The binder covers a surface with two kinds of chemistry: a helical stretch rich in arginine and glutamate, and neighboring strands that display aromatic and hydrophobic side chains. This surface belongs to a DUF2188 domain-containing protein from a Caulobacteraceae bacterium, and the binder is a nanobody.

Target sequence: MTRTHYRHVRVEYDAAGGHLHRWTSGTGRFWLMVEPGATDEQIRAEAEAEAIRRARRNIEHNAAVSEVRILPACLGDEDA

Starting nanobody: EVQLVESGGGLVQAGGSLRLSCVASGIIDSDNYMAWYRQPPGNERDWVATIQRERTAYADSVKGRFTVSRDNAKNTLYLQMNSLEPEDTATYYCWDEDFFIWGQGTLVTVSS

Numbering runs sequentially along each chain rather than following an antibody scheme. All structures and binding effects here are predictions, not measurements, and may be mistaken. Each candidate makes substitutions in the best design so far, initially the starting nanobody, and is compared with it.

## Candidate 1: W95K and E97D

In the binder's CDR3, W95 rests against target W31. Binder E97 touches target F30, hydrogen-bonds to the backbone of target W31 and forms a salt bridge with target R54. With W95K and E97D, predicted affinity falls sharply, and no reliable bound arrangement emerges. Losing an aromatic surface or shortening the acid's reach could each be responsible.

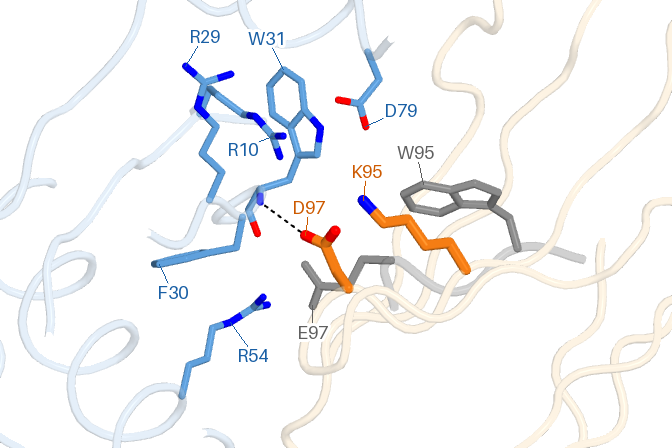
E97D and W95K near target F30, W31 and R54, with old side chains gray, new ones orange and target residues blue. Dashes in these pictures mark polar contacts in a single prediction; the text follows the consensus of the predictions, so the two can differ.

## Candidate 2: D31G

Binder D31, in CDR1, hydrogen-bonds through its backbone to target R54, while its carboxylate lies near target E50. D31G is predicted to boost binding and is carried forward. The backbone bond survives, and binder D29 gains a salt bridge to target R53. Removing the repulsion between neighboring acids probably helps.

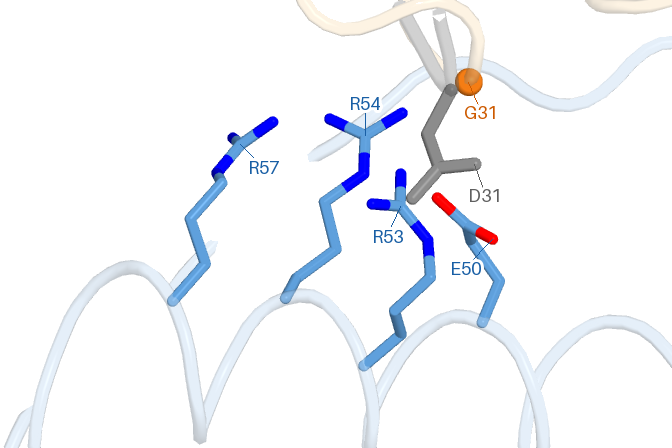
D31G beside target E50, R53, R54 and R57.

## Candidate 3: G31I and R55K

Binder G31 offers its backbone to target R54. Binder R55, in CDR2, lies against target Y6 and M33, hydrogen-bonds to that methionine's backbone and pairs with target E46. Predicted affinity plunges with G31I and R55K, leaving no trustworthy model of the complex. Lysine keeps the charge but lacks arginine's broad hydrogen-bonding group, although the branched isoleucine may also contribute.

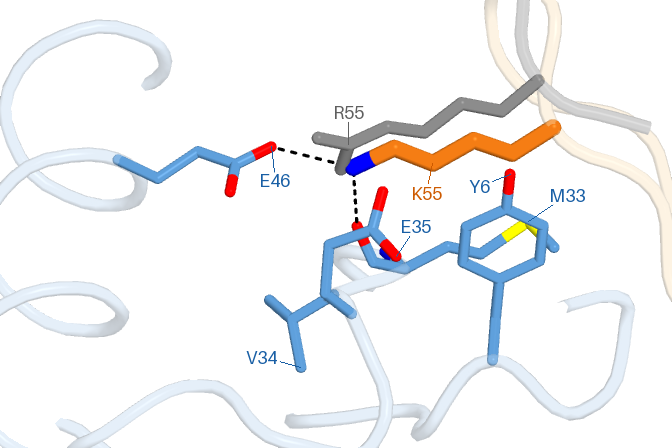
R55K near target Y6, M33 and E46.

## Candidate 4: G31H

G31H adds a ring where the binder's glycine has only its backbone bond to target R54. Predicted affinity stays about level, so glycine remains. Histidine keeps that bond and adds packing and hydrogen bonds with target E50 and R53, but the binder's own R53 loses its salt bridge to target E50. These changes may roughly cancel.

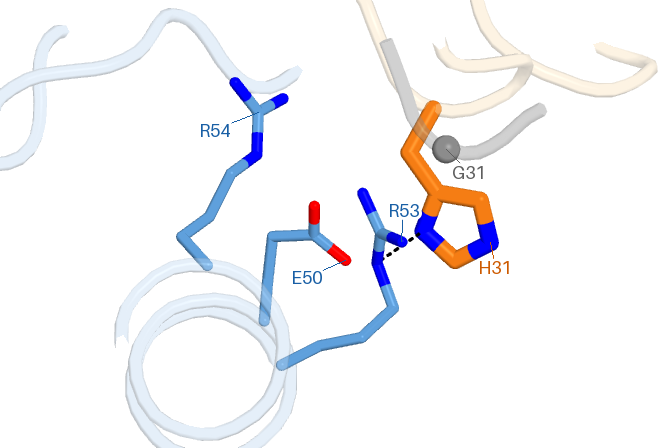
G31H with target E50, R53 and R54.

## Candidate 5: D29E and T56H

Binder D29, in CDR1, forms salt bridges with target R53 and R57, while binder T56, in CDR2, only grazes target Y6 and M33. Together, D29E and T56H are predicted to diminish binding. Histidine remains peripheral, and glutamate touches target R57 but loses the salt bridges. The longer acid may be poorly placed, though its effect is not isolated.

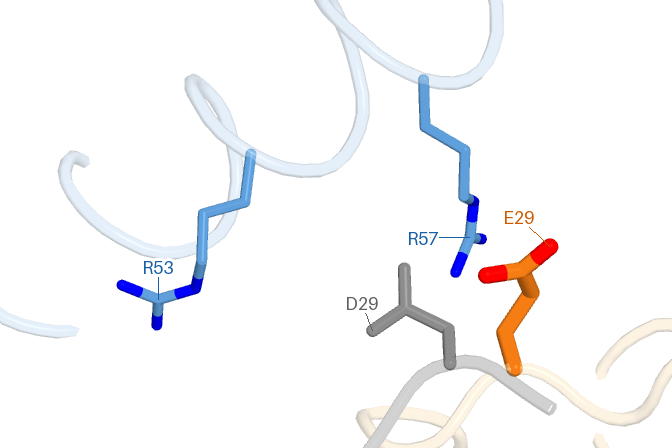
D29E beside target R53 and R57.

## Candidate 6: R55Q

R55Q puts a neutral amide in place of the binder arginine that links target Y6, M33 and E46. Predicted affinity falls steeply, and the nanobody finds no convincing placement. Glutamine is shorter and cannot form a salt bridge, suggesting that arginine's reach and charged tip matter here.

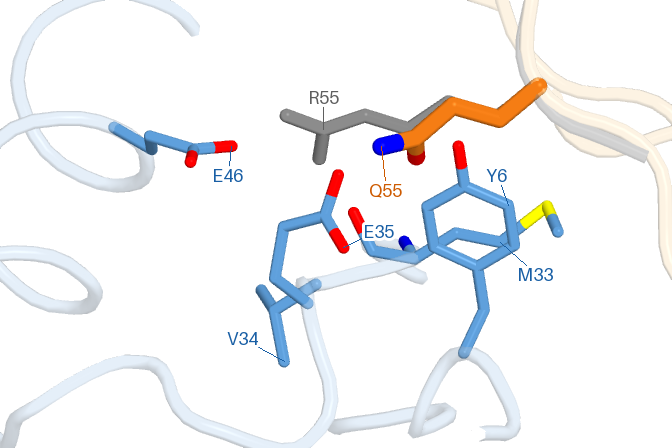
R55Q laid onto the earlier design's pose, near target Y6, M33 and E46.

## Candidate 7: Y33L

Binder Y33, in CDR1, hydrogen-bonds to target H8 and nestles against target H8, W31 and M33. With Y33L, predicted affinity rises, making this the best design so far. Leucine keeps the contacts with target W31 and M33 and adds target L75. Target H8 now meets binder W47 and hydrogen-bonds to binder T50. A smaller hydrophobic side chain seems to suit this patch while letting neighbors engage the histidine.

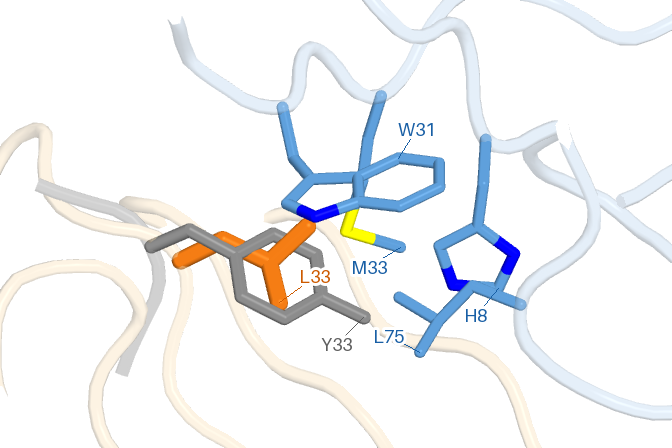
Y33L among target H8, W31, M33 and L75.

## Candidate 8: D29Y

D29Y replaces the binder aspartate paired with target R53 and R57. Predicted binding is essentially unchanged, and aspartate stays. Tyrosine hydrogen-bonds to target E50 and lies against target R54 and R57, while binder N32 and D98 lose their links to target R57. Aromatic contact with arginines may compensate for the missing polar interactions.

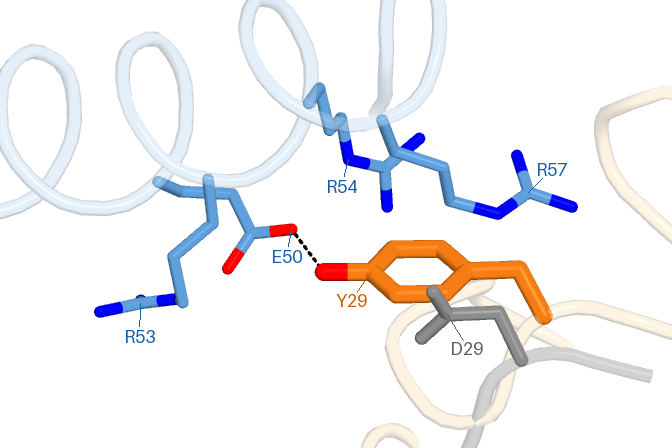
D29Y near target E50, R53, R54 and R57.

## Candidate 9: N32K and T50M

Binder N32, in CDR1, hydrogen-bonds to target R57. Binder T50, in CDR2, hydrogen-bonds to target H8 and touches target M33. Combining N32K and T50M is predicted to diminish binding greatly. Lysine only brushes target R54, and methionine retains contact with target M33 but loses H8, as does binder W47. Added positive charge among arginines and the missing threonine hydroxyl are both plausible causes.

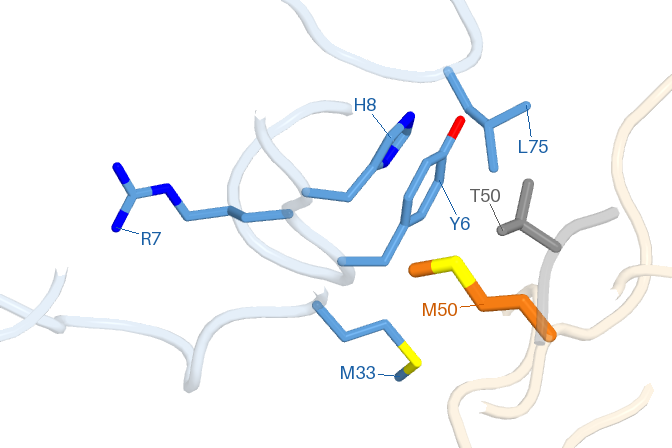
T50M near target H8, M33 and L75.

## Candidate 10: G31H and D98S

Binder G31 has its backbone bond to target R54, and binder D98, in CDR3, forms a salt bridge with target R57. Predicted affinity rises with G31H and D98S, and both are carried forward. Histidine again engages target E50 and R53, while serine makes no lasting target contact. Binder N32 switches from target R57 to R54, and framework residue Y37 hydrogen-bonds to the backbone of target L75.

G31H alone made little difference earlier, but that was before Y33L, so D98S cannot take sole credit. The combination may let the interface settle differently.

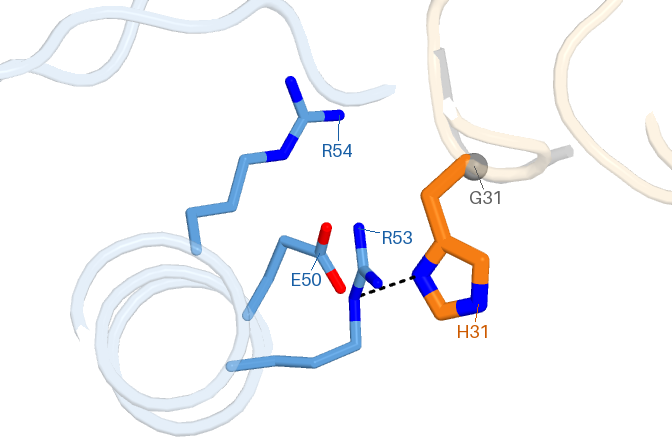
G31H with target E50, R53 and R54.

## Candidate 11: E97I

E97I removes the binder carboxylate at a position that touches target F30 and W31, bonds to the W31 backbone and pairs with target R54. The result is a large fall in predicted affinity. Isoleucine keeps only the packing with target W31, and binder L33 loses contact with target M33. Hydrophobic contact apparently cannot replace a well-placed acid bridging strand and helix.

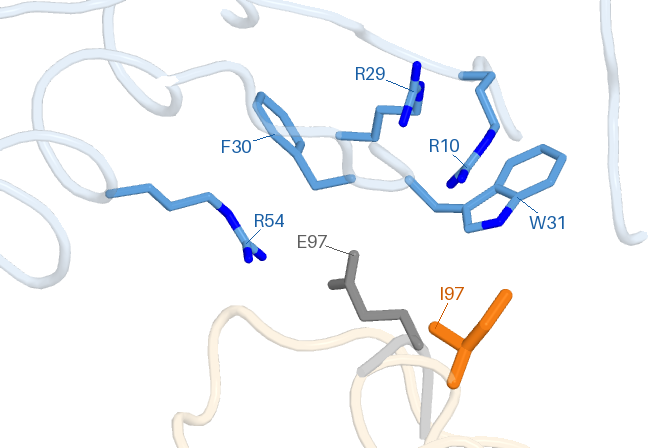
E97I near target F30, W31 and R54.

## Candidate 12: D29P

Binder D29 still pairs with target R53 and R57 when D29P is introduced. Predicted affinity drops heavily. Proline scarcely reaches target R57, and binder H31 shifts toward target R54 and R57, losing its hydrogen bonds to target E50 and R53. Proline offers neither charge nor aromatic surface, and may also constrain the loop.

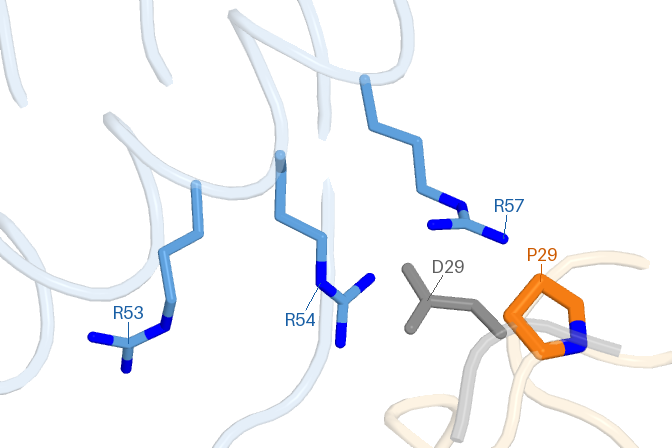
D29P beside target R53, R54 and R57.

## Candidate 13: R55W

R55W places a bulky ring system where the binder's arginine contacts target Y6, M33 and E46. This is predicted to diminish binding severely, and no dependable complex is modelled. Tryptophan could offer packing, but it cannot pair with the glutamate and may fit poorly.

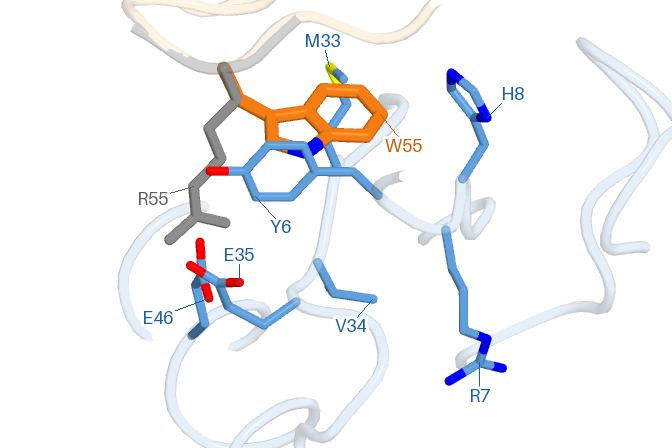
R55W laid onto the earlier design's pose, near target Y6, M33 and E46.

## Candidate 14: L33P and R55F

Binder L33 sits against target W31, M33 and L75, while binder R55 spans target Y6, M33 and E46. Under L33P and R55F, predicted affinity falls drastically and the binding orientation is uncertain. Proline could distort the backbone, and phenylalanine lacks arginine's polar interactions. The other substitutions at binder position 55 suggest that losing arginine could suffice.

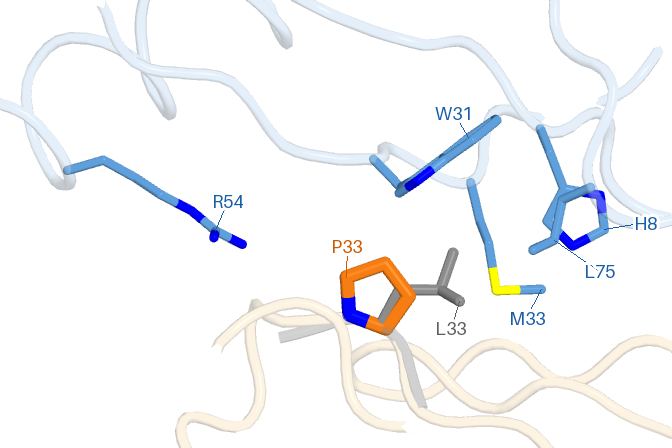
L33P laid onto the earlier design's pose, near target H8, W31, M33 and L75.

## Candidate 15: A57V

A57V enlarges a binder CDR2 residue that only skims target H8 and M33. Predicted affinity falls. Valine does make firmer contact with target M33, but binder W47 loses target H8 and binder Y37 loses its bond to the target L75 backbone. The extra bulk may nudge the framework away.

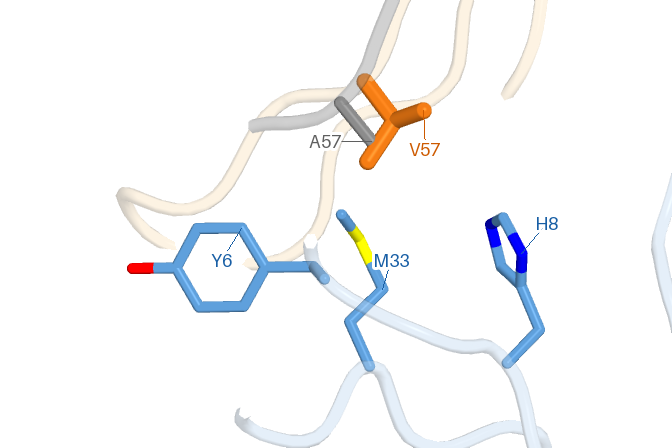
A57V near target Y6, H8 and M33.

## Candidate 16: D29Q

D29Q exchanges the binder aspartate facing target R53 and R57 for a longer, neutral amide. A large loss of binding is predicted. Glutamine hardly contacts target R57, and binder H31 again loses its hydrogen bonds to target E50 and R53. The resemblance to proline suggests that aspartate helps position this loop.

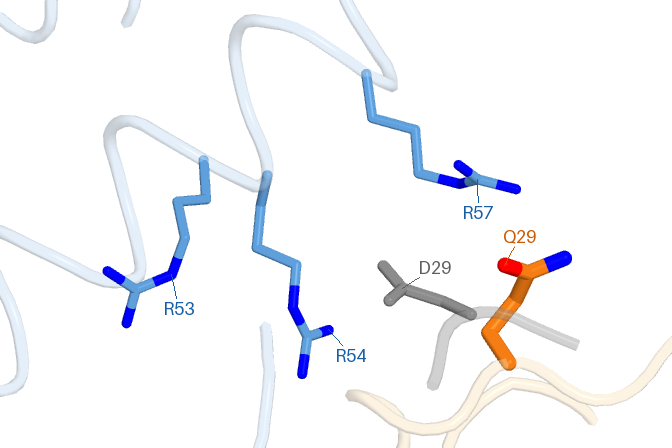
D29Q beside target R53, R54 and R57.

## What the target favors

The best design overall is candidate 10, which differs from the start by D31H, Y33L and D98S. Its modelled interface is confident, and its predicted affinity is far higher than the starting nanobody's.

Final nanobody: EVQLVESGGGLVQAGGSLRLSCVASGIIDSHNLMAWYRQPPGNERDWVATIQRERTAYADSVKGRFTVSRDNAKNTLYLQMNSLEPEDTATYYCWDESFFIWGQGTLVTVSS

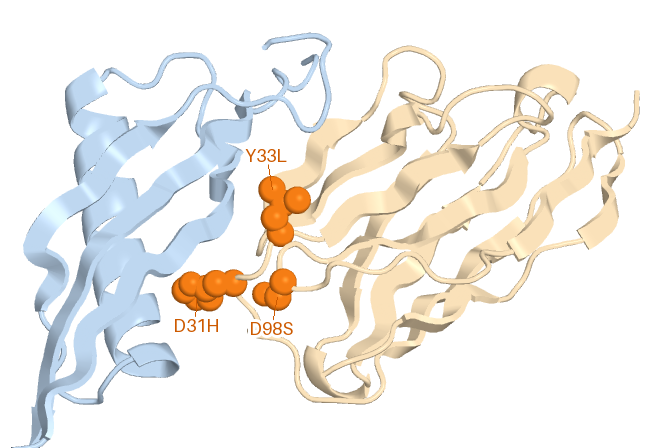
The final complex, with the target pale blue, the binder pale orange and side chains that differ from the start as orange spheres.

Along the helix, the predictions favor precisely placed charges: binder R55 for target E46, binder E97 for target R54, and binder D29 for target R53 and R57. Every candidate replacing R55 or E97 loses much predicted affinity. At binder position 29, only tyrosine holds level with aspartate, and it was tested in an earlier background. Binder position 31 favors glycine or histidine over an acid beside target E50. Not every salt bridge is needed, since the final design does without that of binder D98.

On the strands, the predictions favor a moderate hydrophobic side chain, leucine, at binder position 33, against target W31, M33 and nearby L75. Binder T50 and W47 engage target H8, and binder Q52 hydrogen-bonds to the strand backbone, though none of these was varied alone. They argue against extra bulk at binder position 57, proline or glutamine at 29, and trading the charged anchors at 55 and 97 for neutral side chains.